# A nanobody interface with an Actinomycetota protein

The target is an unannotated protein from an Actinomycetota bacterium, possibly a single domain of it.

Target sequence: MRFGCDGRDAATIYFDLHQRTLRHELYFLPAPEDQARKAELAIWVLQRNHDLYGTRFSMGPEGDIYLTGRLALEHLTVGELDRIIGVLYEVVERWFGAAVKIAYGPRT

Starting nanobody, numbered sequentially: QVQLVETGGGLVQAGGSLRLSCAASGNISNLLYMGWFRQAPGKQRELVAAILRSGRRYYADSVKGRFTISRDNTKGSVYLQMNSLKPEDTAVYYCAAIVLSSGLTSKAYWGRGTQVTVSS

Computed backbone of the complex, before any changes:
Amino acid sequence: MRFGCDGRDAATIYFDLHQRTLRHELYFLPAPEDQARKAELAIWVLQRNHDLYGTRFSMGPEGDIYLTGRLALEHLTVGELDRIIGVLYEVVERWFGAAVKIAYGPRT
Amino acid sequence: QVQLVETGGGLVQAGGSLRLSCAASGNISNLLYMGWFRQAPGKQRELVAAILRSGRRYYADSVKGRFTISRDNTKGSVYLQMNSLKPEDTAVYYCAAIVLSSGLTSKAYWGRGTQVTVSS
């Protein structure tokens, strides 16, 4: 079950041996069924990426929205990890409401 | 690890009310948000309501003014008060918690769902 009783989720930590990076991936919001809203949300997140640092919005194969990014392992410190976590919290707090309005909000 | 268990679903007549509860067990200290999602047969899942770490609440337009999300911060439990129910609210309702774990990953934990059926 992709979103039900099995409890399994798309969250991933992996070590990319070819790039020597730590990747982050945070589930942000499921795509709306309406195709026009999905397209509008996609454009909106691309515009937010213009000014984001340390993370970016990404769209998964089903159209769900994630925050993703990479950190070179040679730059990994407790301070840098804490900074990235803080950015992820702030992006969710700042932008989740706007994204919900686009995806599921009033049309008028 | 986080486990979510939904209760409170059932059969109700249009215009009626239900209260869904989602009991969370495990460590949610790094919670990003919790929410209720629903899925009707043959449709994609959709957000119903969400409550952020800060306590800010957001609703899908289809339920705004009729549904209220709330959270018990000490237990990590979340609730959905559903008033003025309509047949189109019929779906399986899932609780979810999005938790930033192990540094740079998030995990979305989902309950098994509870059926809500609204008869006309």

All structures and outcomes here come from computational predictions of the binding interface, not from measurements.

## The CDR loops along the target's strand and helices

The first variant changes the nanobody's CDR3: glycine 103 to aspartate, threonine 105 to isoleucine and alanine 108 to isoleucine. Together these replacements are predicted to boost binding, and the variant becomes the current lead. Asp103 only grazes target Arg23, but Ile105 packs against target His24 and Glu25, and Ile108 against Tyr27. The pose shifts, and binder Leu104 gains a backbone hydrogen bond with target Glu25 and contact with Ile85. Closer pairing with this strand may explain the gain.

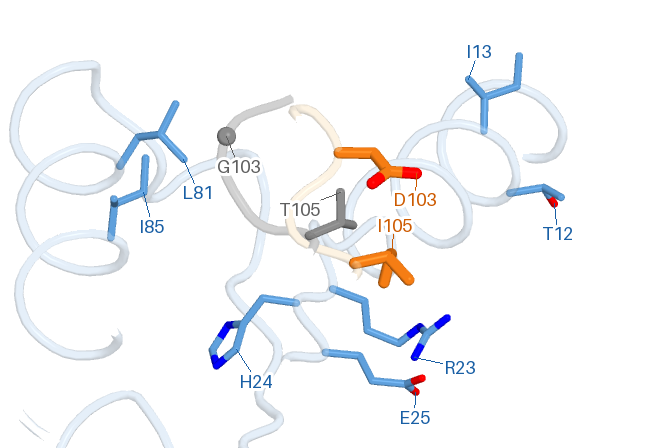
Threonine 105 to isoleucine and glycine 103 to aspartate near target Arg23, His24 and Glu25, with old side chains gray, new ones orange and target residues blue. These views use one predicted model apiece and draw its polar contacts as dashes; the discussion ignores those that don't recur across predictions.

Combining tyrosine 33 to lysine in CDR1 with leucine 52 to phenylalanine and serine 54 to arginine in CDR2 is predicted to diminish binding sharply. No reliable pose emerges. In the lead, Tyr33 and Leu52 cover target Phe96, Tyr33 hydrogen-bonds to the target's Phe28 backbone, and Ser54 to its Glu93. Long, charged side chains may fit poorly here.

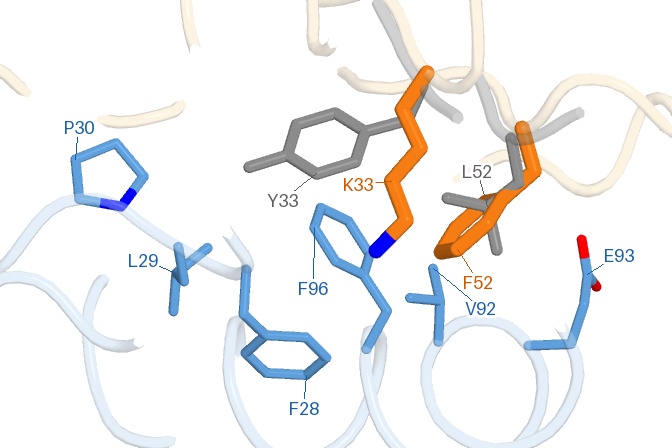
Tyrosine 33 to lysine and leucine 52 to phenylalanine, overlaid on the lead's pose beside target Phe28, Glu93 and Phe96.

In CDR3, leucine 104 to methionine, serine 106 to glycine and isoleucine 108 to leucine are together predicted to diminish binding greatly, leaving the pose uncertain. The lead's Leu104 rests against target His24, Leu81 and Ile85, while Ser106 and Ile108 meet Tyr27. Glycine removes a hydrogen-bonding hydroxyl and adds flexibility, though its share of the loss is unknown.

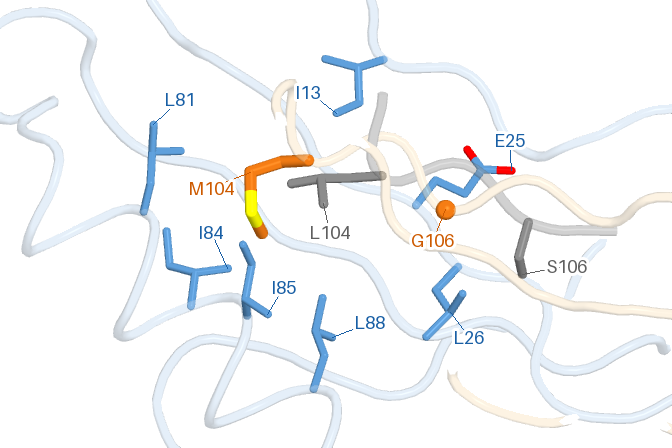
Leucine 104 to methionine and serine 106 to glycine near target Glu25, Leu26, Leu81 and Ile85.

A steep fall in binding is predicted for leucine 52 to tyrosine in CDR2 with isoleucine 98 to proline in CDR3. The complex cannot be modelled confidently. Tyrosine might crowd target Glu93 and Phe96, where Leu52 sits, or proline might distort the backbone that holds residue 98 against target Tyr27.

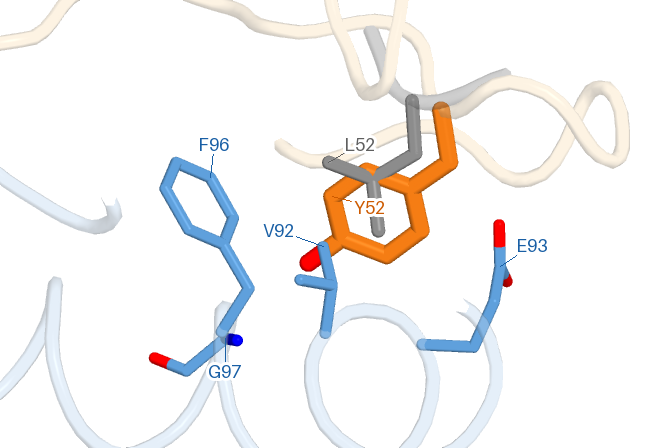
Leucine 52 to tyrosine beside target Val92, Glu93 and Phe96.

Pairing leucine 52 to phenylalanine with isoleucine 105 to phenylalanine is predicted to diminish binding, so the lead is retained. Phe52 adds target Val92 to its contacts, and Phe105 trades target His24 for Arg23. Meanwhile, the nanobody's framework loses packing with target Tyr104 and Pro106. The larger rings may disturb the fit farther away.

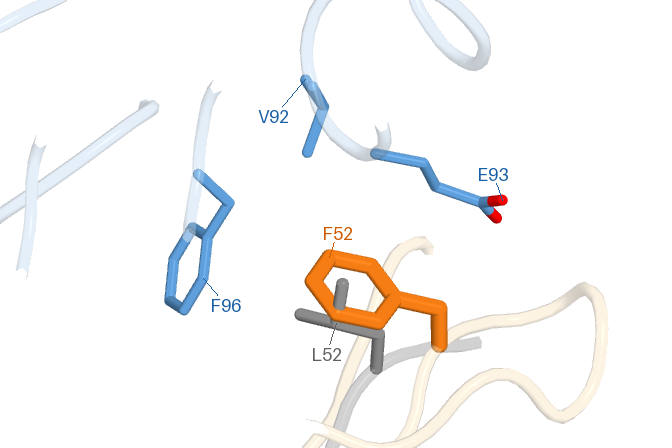
Leucine 52 to phenylalanine against target Val92, Glu93 and Phe96.

Leucine 32 to valine, in CDR1, is predicted to boost binding greatly, and this variant takes over as the current lead. Valine keeps leucine's contacts with target Leu26 and Tyr89 and adds Val92. The shorter, branched side chain probably lets the loop settle closer to this hydrophobic patch.

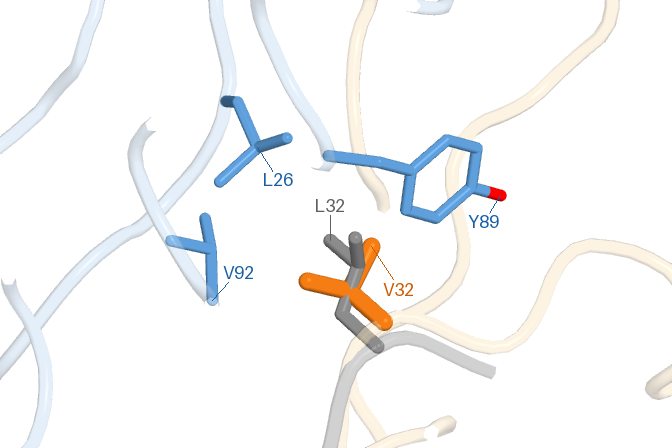
Leucine 32 to valine among target Leu26, Tyr89 and Val92.

## The hydrophobic site at target Leu81 and the neighboring strand

Changing leucine 104 to histidine in CDR3 is predicted to diminish binding severely. Histidine still touches target His24, Leu81 and Ile85, but loses Leu22 and the backbone hydrogen bond with Glu25. Binder Ser106 also gives up a hydrogen bond to that glutamate's backbone. A flat, polar ring seems to suit this greasy site poorly, loosening the adjacent strand pairing.

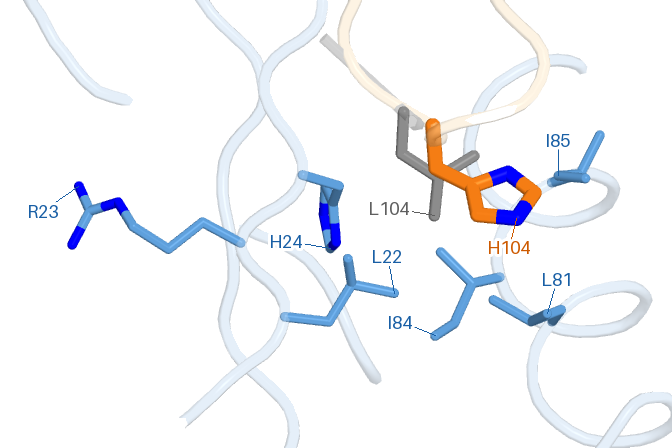
Leucine 104 to histidine near target Leu22, His24, Leu81 and Ile85.

The next variant combines leucine 52 to valine and tyrosine 59 to methionine in CDR2 with leucine 104 to arginine. Predicted binding drops steeply, with no dependable pose. In the lead, Leu52 packs against the target helix and Tyr59 merely brushes its Val100. Placing arginine's charge among target Leu22, Leu81 and Ile85 is a plausible cause, but is not tested alone.

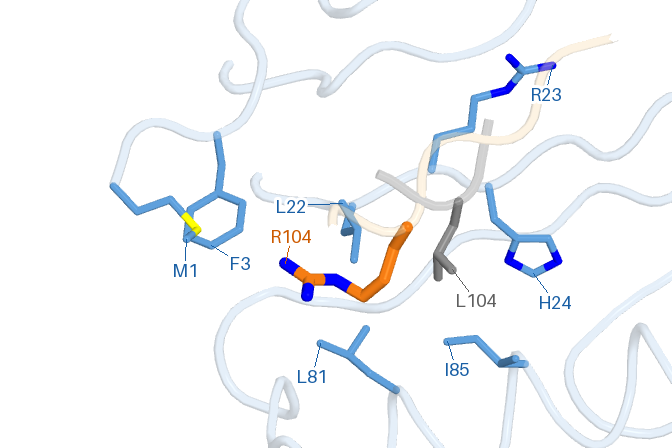
Leucine 104 to arginine near target Leu22, Leu81 and Ile85.

Isoleucine 98 to valine, in CDR3, is predicted to leave binding about the same and is not adopted. Either side chain packs against target Tyr27, so the extra methyl group appears dispensable. Framework Asp61 loses contact with target Tyr104 and Gly105 at little apparent cost.

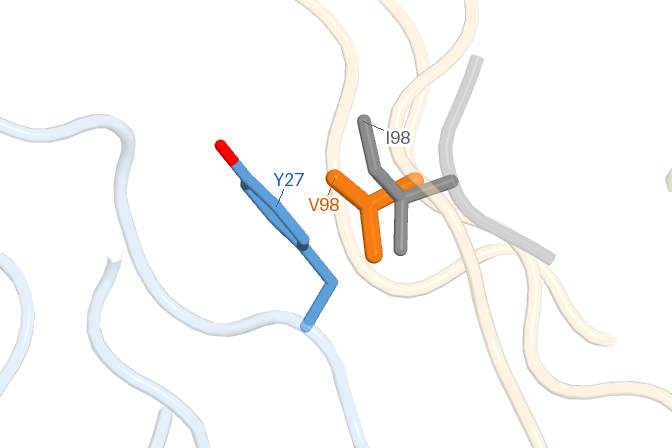
Isoleucine 98 to valine beside target Tyr27.

Leucine 31 to glutamate in CDR1, leucine 52 to tyrosine and leucine 104 to tyrosine are jointly predicted to diminish binding heavily. The nanobody's placement becomes uncertain. Its Leu31 only skims target Tyr89 in the lead, whereas Leu52 and Leu104 are well packed, so bulky rings at those positions are the likelier difficulty.

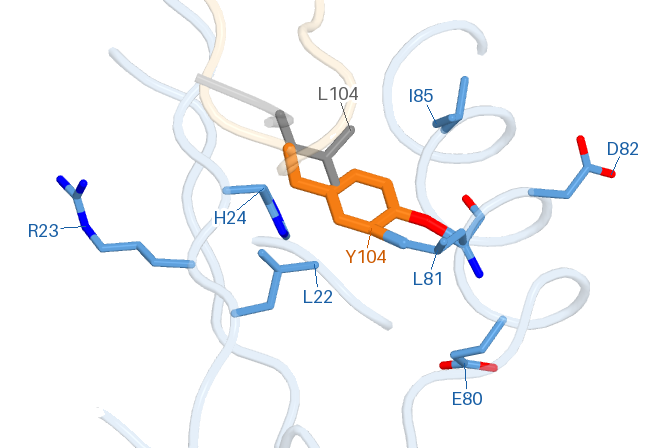
Leucine 104 to tyrosine near target Leu22, His24, Leu81 and Ile85.

With isoleucine 105 to asparagine and serine 106 to tyrosine in CDR3, predicted binding is much diminished and no convincing pose remains. The lead's Ile105 lies along target Arg23, His24 and Glu25, while Ser106 hydrogen-bonds to the Glu25 and Tyr27 backbone. Asparagine offers less nonpolar surface, and tyrosine is probably too large to take serine's place.

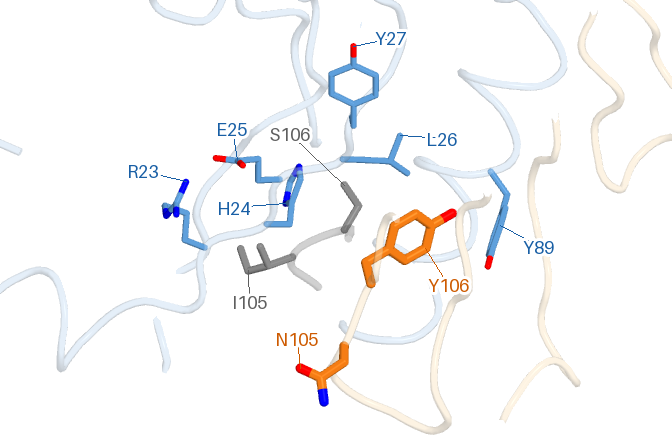
Serine 106 to tyrosine and isoleucine 105 to asparagine, overlaid on the lead's pose along target Arg23 to Tyr27.

## The surface around target Phe28 and Phe96

Tyrosine 33 to phenylalanine, in CDR1, is predicted to diminish binding sharply. The ring still meets target Phe96, but both the hydrogen bond and the packing with target Phe28 disappear. Since only a hydroxyl is removed, that group probably anchors the ring.

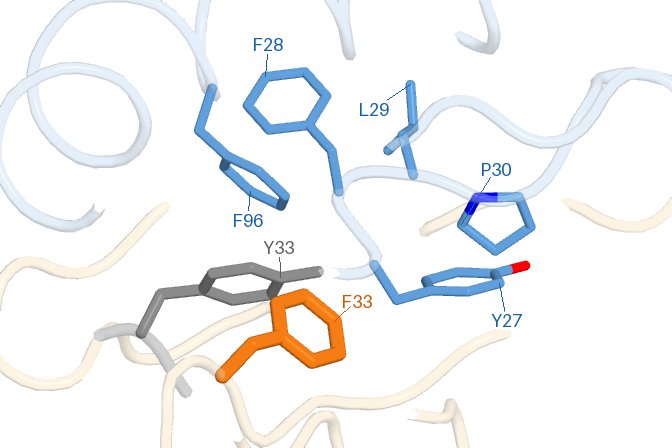
Tyrosine 33 to phenylalanine near target Phe28 and Phe96.

Tyrosine 33 to serine is also predicted to diminish binding, though less severely. Serine keeps no steady target contact, presumably because its hydroxyl cannot reach the Phe28 backbone. The contacts do not explain why it fares better than phenylalanine.

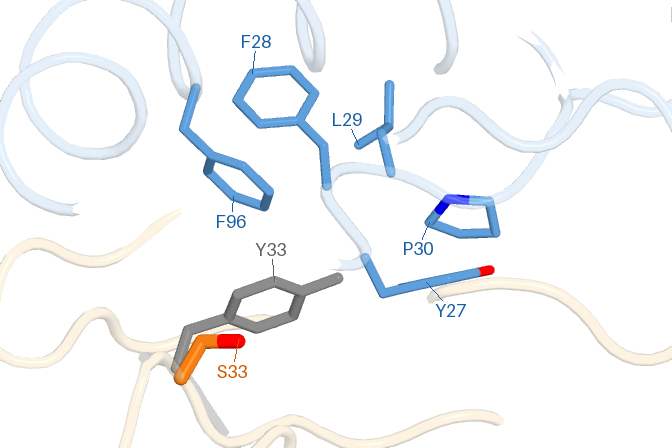
Tyrosine 33 to serine near target Phe28 and Phe96.

Combining tyrosine 33 to leucine with two CDR2 replacements, serine 54 to lysine and tyrosine 58 to glutamate, is predicted to diminish binding greatly. No pose is well supported. Leucine cannot supply Tyr33's hydrogen bond, lysine displaces a compact partner of target Glu93, and glutamate brings charge to where Tyr58 covers target Phe96, Gly97 and Val100. Any of these could contribute.

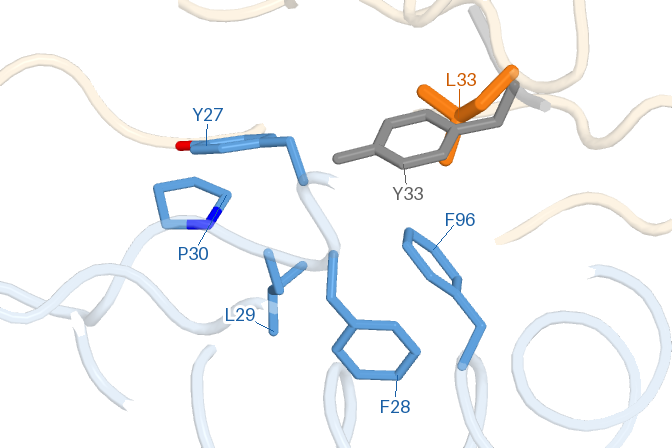
Tyrosine 33 to leucine, overlaid on the lead's pose near target Phe28 and Phe96.

## CDR3 and CDR2 across the target's face

For leucine 100 to glycine in CDR3, the prediction is diminished binding. Leucine only lightly touches target Glu25, Leu26, Ile85, Leu88 and Tyr89, and glycine makes no lasting contact. The pose shifts, costing binder Tyr33 its packing with target Phe28 and binder Ser54 its backbone hydrogen bond to target Glu93, despite new contacts elsewhere. Leu100 may therefore brace the loop.

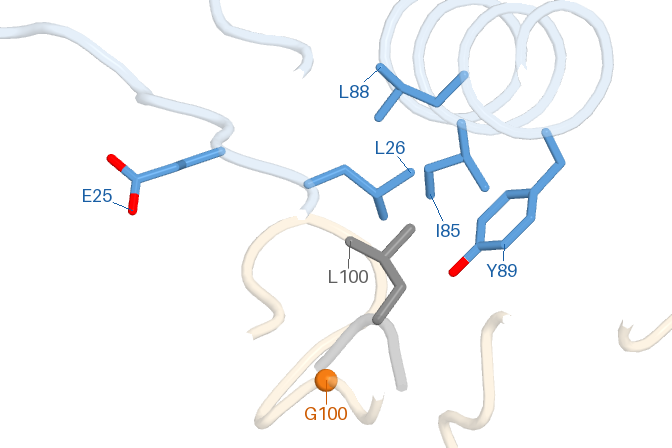
Leucine 100 to glycine near target Leu26, Ile85, Leu88 and Tyr89.

Tyrosine 58 to isoleucine in CDR2, together with isoleucine 98 to valine, is predicted to boost binding, making this the current lead. Val98 stays against target Tyr27 and was neutral alone, which points to position 58. Ile58 keeps target Gly97 but gives up Phe96 and Val100. Some hydrogen bonds are lost elsewhere, while framework Phe37 gains packing with target Tyr104 and framework Gln44 hydrogen-bonds to the target's Glu33 and Asp34 backbone. The smaller side chain may let the framework approach more closely.

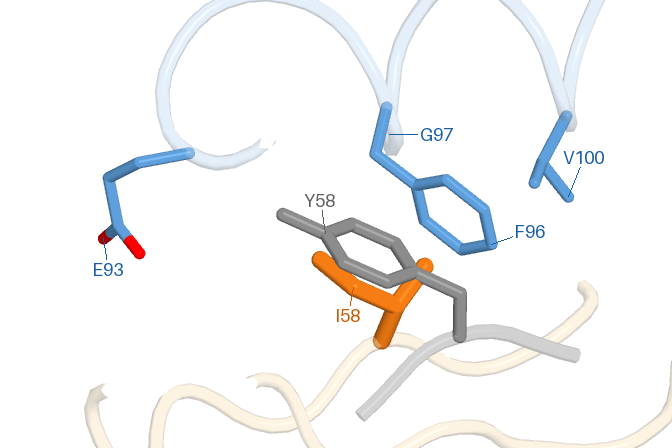
Tyrosine 58 to isoleucine beside target Phe96, Gly97 and Val100.

Serine 106 to arginine, in CDR3, is predicted to diminish binding drastically, with no trustworthy pose. Serine hydrogen-bonds to the backbone of target Glu25 and Tyr27. Arginine probably cannot reproduce that close geometry, even with an acidic residue nearby.

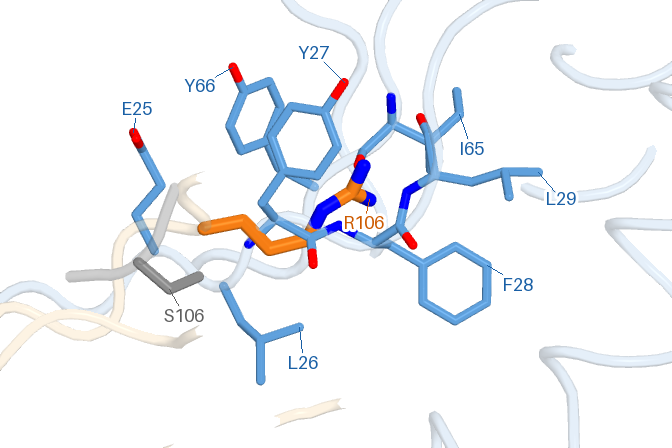
Serine 106 to arginine, overlaid on the lead's pose near target Glu25, Leu26 and Tyr27.

## What the target asks of a binder

The best design carries Val32, Ile58, Val98, Asp103, Ile105 and Ile108. It has a confidently modelled interface and is predicted to bind far better than the starting nanobody.

Its sequence: QVQLVETGGGLVQAGGSLRLSCAASGNISNLVYMGWFRQAPGKQRELVAAILRSGRRIYADSVKGRFTISRDNTKGSVYLQMNSLKPEDTAVYYCAAVVLSSDLISKIYWGRGTQVTVSS

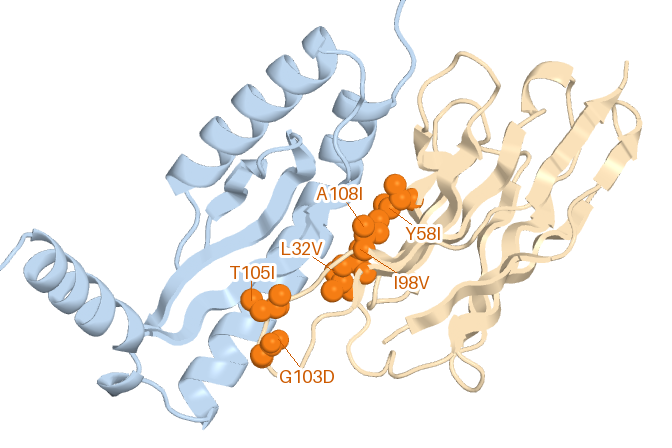
The final complex, with the target pale blue, the nanobody pale orange and side chains that differ from the start as orange spheres.

The predictions favor a CDR3 paired with the target strand around Glu25. Binder position 104 suits leucine against target Leu22, Leu81 and Ile85, and position 106 suits a small, hydrogen-bonding serine. Isoleucines at 105 and 108 add packing, although their benefit is seen only in combination. Position 98 accepts isoleucine or valine, and leucine is preferred to glycine at 100.

In CDR1, the predictions favor a compact valine at 32, against target Leu26 and Val92, and tyrosine at 33, whose ring covers target Phe96 while its hydroxyl reaches the Phe28 backbone. In CDR2, Leu52 and Ser54 meet the target helix at Glu93, and isoleucine at 58 appears to help the framework engage.

The clearest things to avoid are losing the Tyr33 hydroxyl, placing a polar ring at 104 and putting a long, charged side chain at 106. Aromatic rings at 52 also fare poorly, though always alongside other replacements.